# Side-chain replacements in a nanobody against UPF0102 protein JJ950_11425

The surface this nanobody covers on UPF0102 protein JJ950_11425, from Hyphomicrobiales, consists of a helix bearing arginines and nonpolar side chains, an acidic loop, and a neighbouring strand. All structures and outcomes described here come from computer models, and none has been checked by experiment.

Target sequence: MADRQKAYRTGLQAEEIAARFLRSLGLEEIDRRARMAGGEIDLVVEDAETLVFVEVKARARLSDGVEAVSARQQSRIRAGLRAWLAAHDEDGARMASQNVRCDVVVVAPGHDPLHIPNAFSAAEDGGF

Starting nanobody sequence: QVQLVESGGGLVQSGDSLRLSCTASGRTVRFVAMGWYRQAPGKRRELVADIILNNLAFYADSVKGRFTISRDNTKDTVYLQMNSLKPEDTAVYYCNAVAAGTGVEYWGKGTQVTVSS

Predicted complex (target, then binder):
């Protein structure tokens, strides 16, 4: 019980750290812990050209957060993306002006966040 | 009303290529995602490929490196280039699309792809 509450609070802190880090790179937060029919999206951030869906990993060490995204995690993220966009692109403005990508941010105590852009690149690389 | 119409299926030999296309017809609807699913006899319908907006594609592991999804937003058309086809790719291929705003999923009636050894 207590361990689950601590993990939940740690996850909230990690998302705030990730959001601040991404803002320093010019990516503004537009949604957080968005509950969709496929699951929950940790962060959605953007600039004028790019919509970025972010998976935030809180770990004891940065190296613990670099493992590949599993097929199940990819399926969850895909479903969330479809649902989020259906709800947030009614006018087609994003279709006309933005590309989409999926990033991972790993947060560990005592370290700057590790940013892995295009971490779900299996989707972008699947058409090699 | 909106209909998804698939084309490009057929009978081919192992190692051949096919290009599937799917075009939305009827009233204009904007789609935030379009994709392809398939169902072989006695199996569940499975994802083959999905493209989100214009550029972010997801692929089933079994087709990675052989199939390529692409989309022409000016025509509400999605394509599936299928290279190096194998007998296990034999299935009915269904087009799928998700409408902006409503989130309604549309499904095509399917097109048969048969790959002989």
């Amino acid at each position: 019980m207590a361990d689950r509450q601590k993990a939940y609070r740690t996850g909230l802190q990690a998302e705030e750290i990730a959001a601040r880090f991404l803002r320093s790179l010019g990516l503004e937060e537009i949604d957080r812990r968005a509950r969709m029919a496929g699951g929950e999206i940790d962060l959605v951030v953007e600039d004028a050209e790019t919509l970025v869906f972010v998976e935030v990993k809180a770990r004891a060490r940065l190296s613990d957060g670099v493992e590949a995204v599993s097929a199940r995690q990819q399926s969850r993220i895909r479903a969330g993306l479809r649902a989020w966009l259906a709800a947030h692109d009614e006018d087609g403005a994003r279709m006309a002006s933005q590309n989409v990508r999926c990033d991972v941010v790993v947060v560990a105590p005592g370290h700057d966040p590790l940013h892995i852009p295009n971490a779900f690149s299996a989707a972008e690389d699947g058409g090699f | 009303q909106v209909q998804l119409v698939e084309s490009g299926g057929g009978l081919v030999q192992s190692g051949d290529s096919l290009r599937l296309s799917c075009t939305a017809s009827g009233r204009t609807v904007r789609f935030v995602a379009m994709g392809w699913y398939r169902q072989a006899p006695g199996k569940r319908r499975e994802l083959v490929a999905d493209i989100i907006l214009n550029n972010l594609a997801f692929y089933a592991d079994s087709v990675k490196g052989r199939f390529t999804i692409s989309r022409d937003n000016t025509k509400d058309t999605v394509y599936l280039q299928m290279n190096s086809l194998k007998p296990e790719d034999t299935a009915v291929y269904y087009c799928n699309a998700v409408a902006a705003g409503t989130g309604v999923e549309y499904w095509g009636k399917g097109t048969q792809v048969t790959v002989s050894s």

Numbering runs sequentially along each chain and follows no antibody scheme.

On the target helix, R78 and R82 form salt bridges with binder D50, and R82 also pairs with binder E105. The binder's first complementarity-determining region (CDR1) reaches target L85, A86 and the loop around D91. CDR2 extends from the helix to target M95, N99 and V100, while CDR3 meets target R82 and A86.

Each variant is made from, and compared with, the best design so far, called the incumbent. Replacements are always in the binder.

## F31→Y + I52→F

In CDR1, F31 only grazes target M95. In CDR2, I52 rests against target R82 and V100. The grip of this variant on the target is predicted to loosen greatly.

No reliable binding arrangement emerges. A phenyl ring may be too bulky at position 52, although the added hydroxyl at 31 could also contribute. The starting design remains the incumbent.

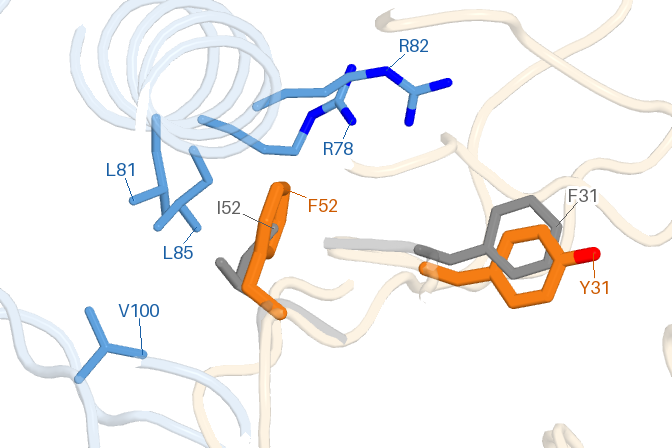
I52→F and F31→Y near target R78, L81, R82, L85 and V100, with old side chains gray, new ones orange and target residues blue. In every panel, a dashed line is a polar contact in that particular model; a bond that most other predictions lack is treated as absent in the text.

## N55→Q + G101→F

N55 in CDR2 touches target N99 and hydrogen-bonds to the backbone of target V100. G101 in CDR3 makes a backbone-to-backbone hydrogen bond with target A86. The predicted call is worse, and neither replacement is kept.

The longer Q55 still touches N99 but bonds to the backbone of target Q98 instead. F101 keeps its backbone bond and reaches target E90, while binder R30 gains a salt bridge and a hydrogen bond with target D89. Losing the V100 bond may outweigh these additions, but the two replacements cannot be judged separately.

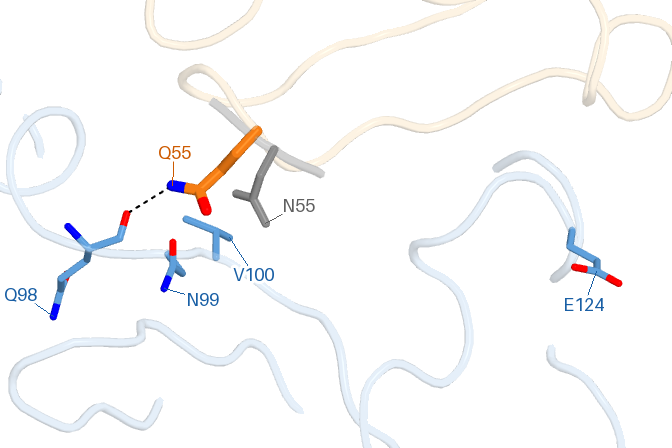
N55→Q beside target Q98, N99 and V100.

## F58→W + G101→A

F58 in CDR2 lies against target R78 and L81, and G101 bonds to the backbone of target A86. The pair is predicted to destabilize the complex severely.

The model cannot place the variant with confidence. Tryptophan may crowd the helix, or alanine may restrict a backbone shape that glycine allows. Both are discarded.

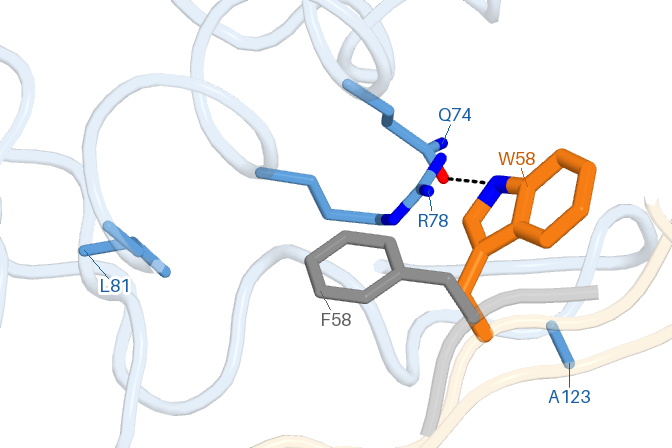
F58→W beside target Q74, R78 and L81.

## F58→M

Here the ring that meets target R78 and L81 gives way to a flexible chain, with no other change. The computed binding call is a loss.

M58 retains R78 but trades L81 for target F120, and binder I52 picks up L81. A flat, rigid ring probably covers this part of the helix better than methionine does. F58 stays.

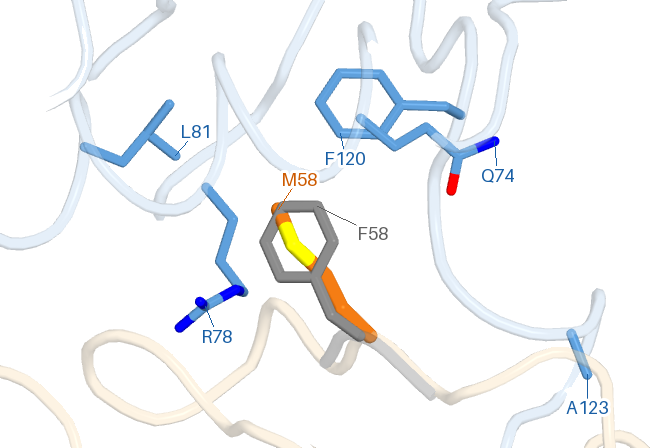
F58→M among target R78, L81 and F120.

## L53→I

L53 in CDR2 contacts a nonpolar patch formed by target L85, M95 and V100. With its isomer in place, the predicted grip loosens.

I53 keeps M95 and V100 but loses L85. Isoleucine branches next to the backbone, where its bulk may be awkward for this loop. The incumbent is unchanged.

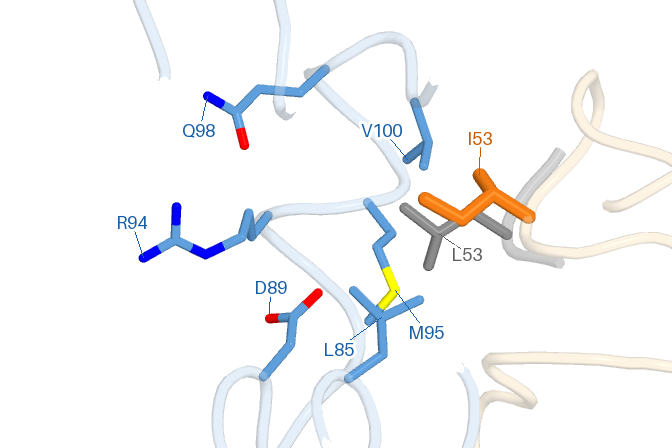
L53→I near target L85, M95 and V100.

## R30→H + A100→G

R30 in CDR1 lies along target D91 and G92. Binder A100 in CDR3 skims target A86, D89 and E90. The predicted call is better, and the variant becomes the incumbent, carrying both replacements forward.

H30 hydrogen-bonds to both the side chain and the backbone of target D89, and touches target G92 and M95. Binder N54 also settles against M95, while G100 remains peripheral. The compact, polar histidine ring plausibly suits the acidic loop, though added flexibility from glycine could share the credit.

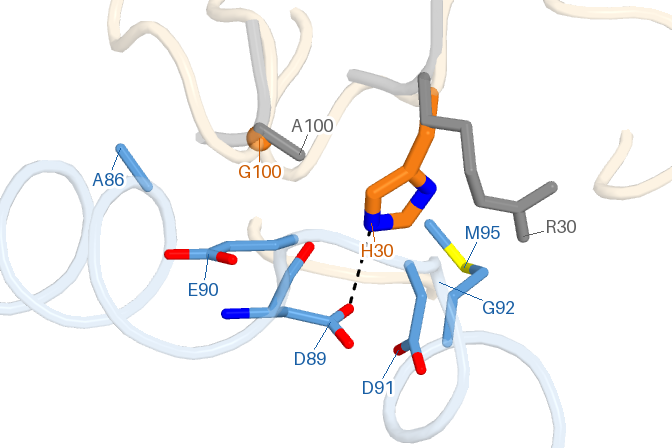
R30→H and A100→G near target A86, D89, E90, D91, G92 and M95.

## H30→G + F58→E

H30 holds target D89 through hydrogen bonds, and F58 covers target R78 and L81. Together, the replacements destabilize the modelled complex, so neither is adopted.

G30 loses the D89 bonds. E58 forms a salt bridge with R78, but binder Y37 loses its hydrogen bond to that arginine, and binder L47 and D50 lose their packing with it. Despite some new contacts nearby, the added charge pair apparently cannot repay the losses at the two sites.

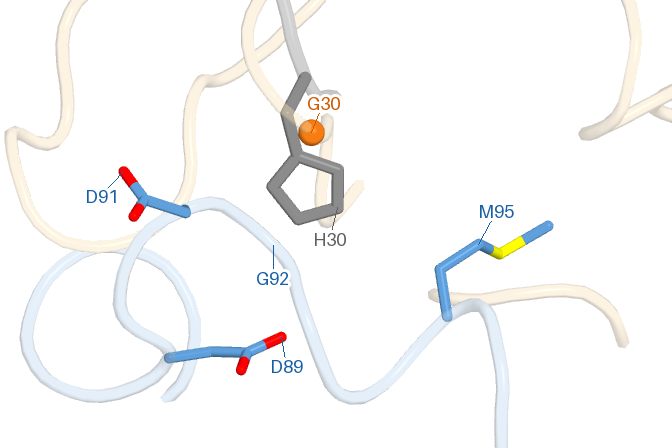
H30→G beside target D89, D91, G92 and M95.

## Y59→D

In the incumbent, Y59 of CDR2 touches F128, the last residue of the target chain. The predicted binding call is a loss.

D59 has no lasting contact with the target. A small, charged side chain is presumably a poor substitute for a ring beside phenylalanine. Y59 is retained.

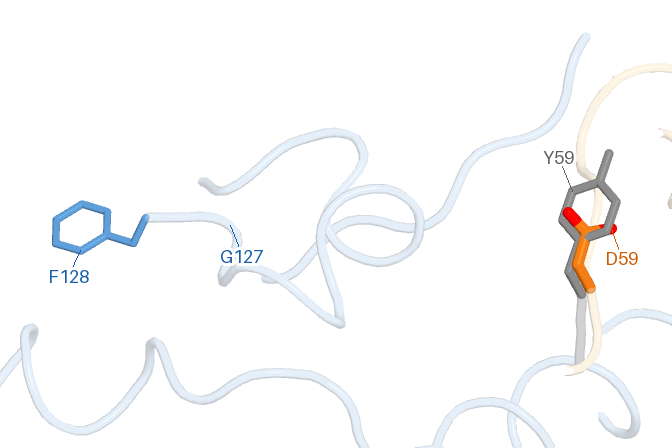
Y59→D beside target G127 and F128.

## I52→E

I52 sits against target R82 and V100, so this replacement brings an acid close to an arginine. The predicted grip loosens sharply, and I52 stays.

No dependable model of the complex results. Glutamate would probably be partly buried among nonpolar groups, close to the binder's already negative D50. A nearby positive charge does not ensure a useful salt bridge.

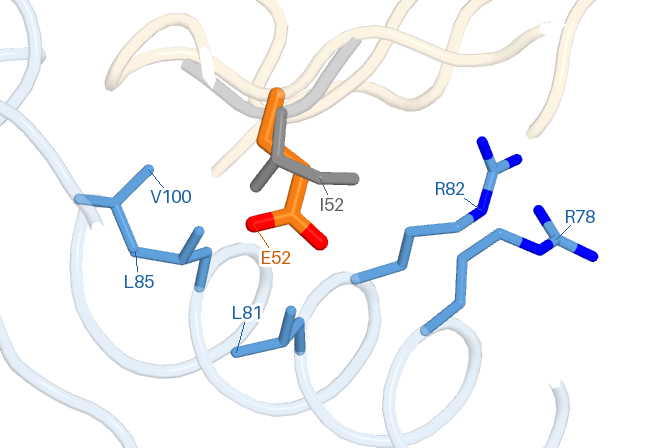
I52→E laid onto the earlier design's pose, near target R78, L81, R82, L85 and V100.

## F31→T + F58→R

F31 lies at the fringe of target M95, while F58 meets target R78 and L81. The predicted call is much worse, and the incumbent stands.

The variant finds no convincing position on the target. Arginine at 58 could repel target R78, and removing the ring at 31 might unsettle CDR1. The result cannot distinguish these effects.

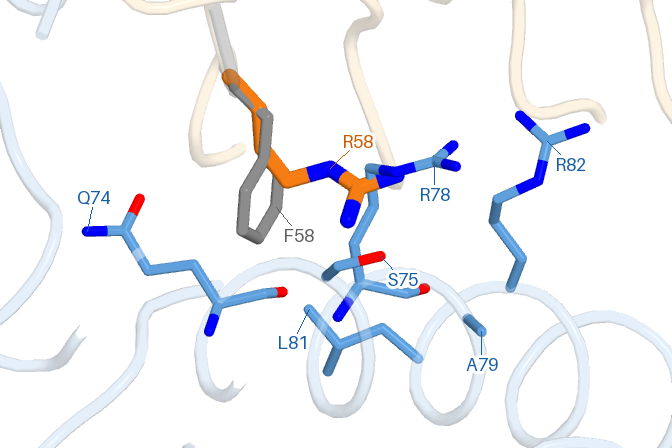
F58→R laid onto the earlier design's pose, near target R78, L81 and R82.

## H30→R + N55→V

H30 bonds to target D89. N55 touches target N99 and V100 and bonds to the V100 backbone. This pair strongly destabilizes the predicted complex and is dropped.

R30 returns to target D91 and G92 without the D89 bonds. V55 touches V100, but its side chain cannot hydrogen-bond, and binder N54 loses its packing with target M95. Giving up polar anchors in both loops at once probably explains the size of the loss.

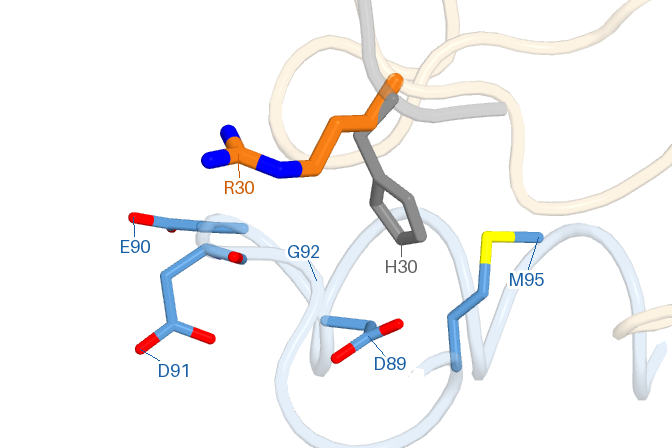
H30→R beside target D89, D91, G92 and M95.

## N54→G + N96→E

N54 in CDR2 rests on target M95, and N96 in CDR3 hydrogen-bonds to target R82. The computed binding call is essentially no change.

G54 hardly reaches M95. E96 forms a salt bridge with R82, while binder D50 loses its packing against that arginine. The effects may cancel, or each may be small. The incumbent keeps both asparagines.

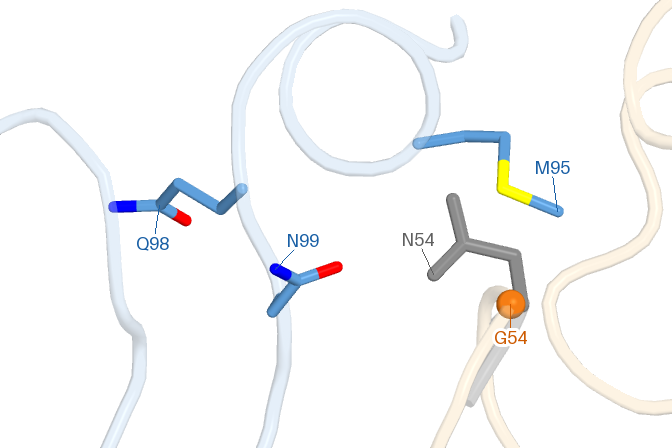
N54→G near target M95, Q98 and N99.

## L53→G

This replacement removes the CDR2 side chain that meets target L85, M95 and V100. The predicted grip tightens, and the variant becomes the incumbent.

G53 makes only faint contact with the patch, and binder N54 and N55 lose some packing. However, binder V32 now reaches target M95, and I52 gains target R78 and L81. Glycine may let the loop relax and its neighbours settle closer. That reading also fits isoleucine, which retains the bulk, moves it nearer the backbone and fares worse than leucine.

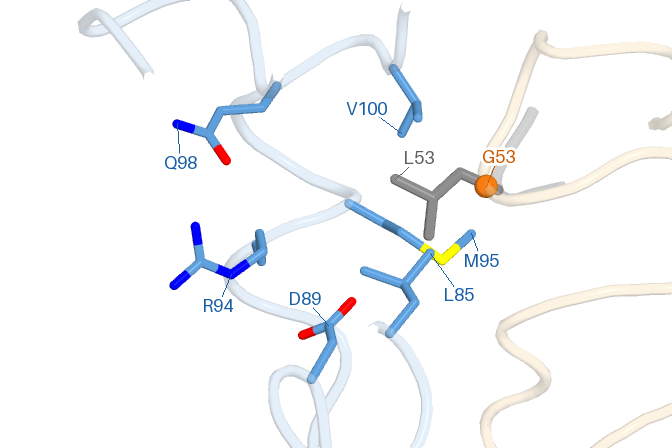
L53→G near target L85, M95 and V100.

## V104→E

V104 in CDR3 has no persistent contact with the target. The predicted call is no real difference.

E104 makes no steady contact either, so its charge probably faces solvent. The replacement is not carried forward.

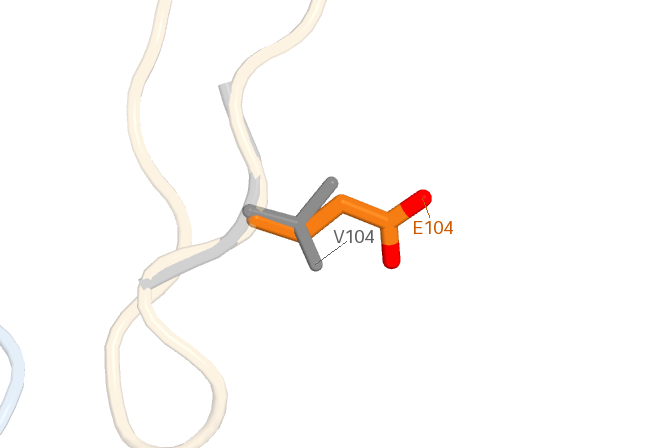
V104→E, with no target residue close enough to be drawn.

## V98→L

V98 in CDR3 just brushes target R82 and A86. Lengthening it leaves the predicted stability of the complex about the same.

L98 makes fuller contact with both residues. There seems to be room for the larger side chain, but little reward for filling it. V98 remains.

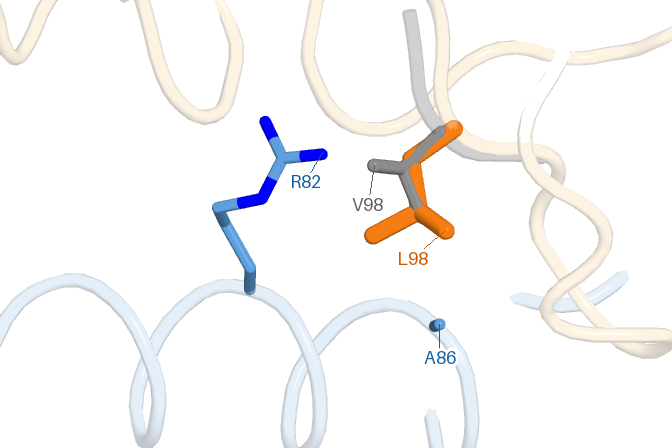
V98→L beside target R82 and A86.

## T28→S + V98→L

T28 in CDR1 makes no sustained contact with the target, and V98 lightly touches target R82 and A86. The predicted binding call is little or no change, and neither replacement is kept.

L98 again lies against R82 and A86, while S28 stays clear of the target. Since V98→L alone is about neutral, T28→S appears to matter little as well.

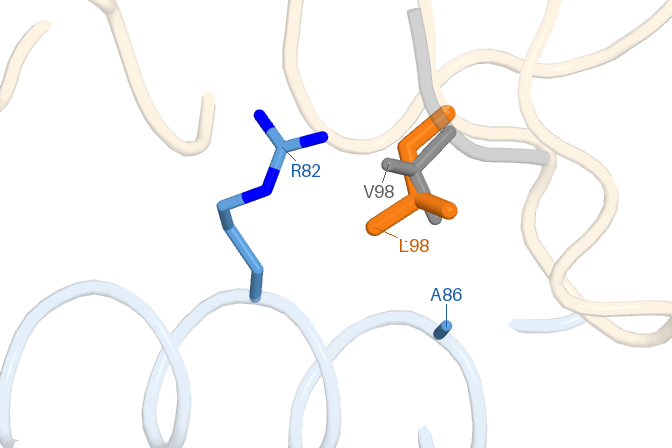
V98→L, from the variant that also carries T28→S, beside target R82 and A86.

## D50→W + I52→W

D50 in CDR2 forms salt bridges with target R78 and R82. Beside it, I52 now contacts both arginines and target L81. The predicted grip loosens drastically.

The model yields no trustworthy complex. The replacements remove a central negative charge and put large rings in a closely fitted region, and either change could be enough. The incumbent is retained.

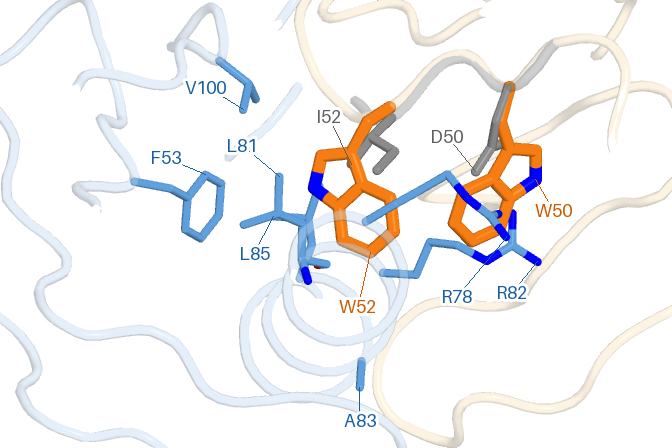
D50→W and I52→W laid onto the earlier design's pose, near target R78, L81, R82 and L85.

## D50→W + N55→H

D50 pairs with target R78 and R82, while N55 touches target N99 and bonds to the backbone of target V100. The predicted call is much worse, and both replacements are rejected.

Again the binding arrangement is unresolved. D50→W is shared with the previous variant, which makes it the leading suspect, though it is never tried alone and H55 may disturb the bond to the strand.

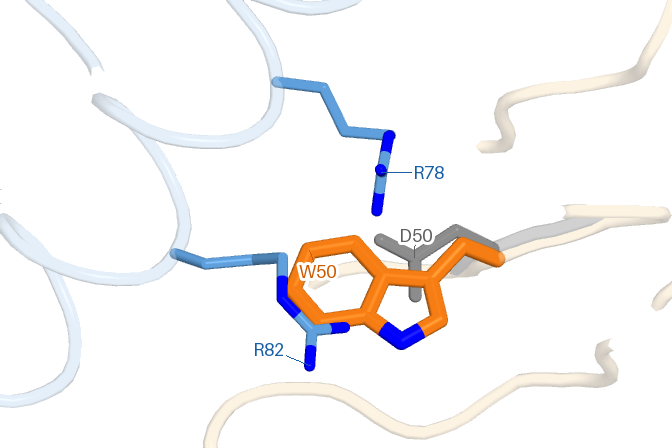
D50→W laid onto the earlier design's pose, beside target R78 and R82.

## The final design

The best design overall carries R30→H + L53→G + A100→G. It is predicted to bind far better than the starting nanobody, and its interface is modelled with confidence.

Final nanobody sequence: QVQLVESGGGLVQSGDSLRLSCTASGRTVHFVAMGWYRQAPGKRRELVADIIGNNLAFYADSVKGRFTISRDNTKDTVYLQMNSLKPEDTAVYYCNAVAGGTGVEYWGKGTQVTVSS

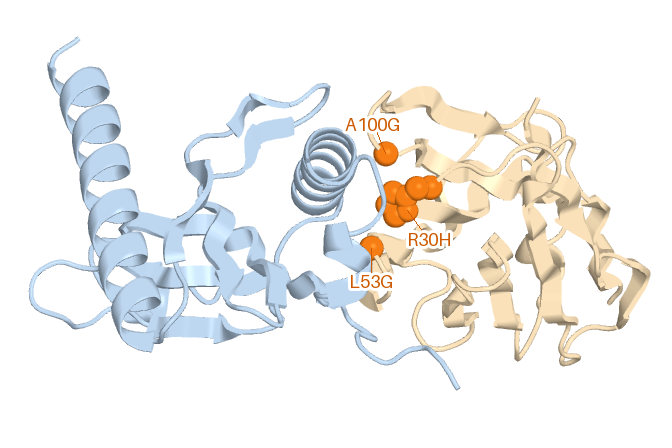
The whole final complex, with the target pale blue, the binder pale orange and the side chains that differ from the start as orange spheres.

## What this target wants from a binder

At the helix, the predictions favor acidic and polar partners for target R78 and R82, supplied by binder D50, E105, Y37 and N96. Beside them belong a medium-sized nonpolar side chain at binder position 52 and a phenyl ring at 58, both covering target R78 and L81. The evidence is most direct for I52 over glutamate and F58 over methionine. Tyrosine is likewise preferred to aspartate at 59.

At the acidic loop, the favored design offers H30 to hydrogen-bond with target D89, a gain seen together with binder G100. At the strand, it keeps N55 bonded to the backbone of target V100. Every variant that replaces N55 or binder G101 fares worse, though always with a second change. Position 53 does best as glycine, with binder V32 covering target L85 and M95.

The predictions argue against large rings at 50 and 52, charge at 52 or 58, and isoleucine at 53, while the replacements tried at 28, 98 and 104 offer little. They favor preserving the fit around the target's arginines and the hydrogen bonds to its loop and strand over simply adding bulk or salt bridges.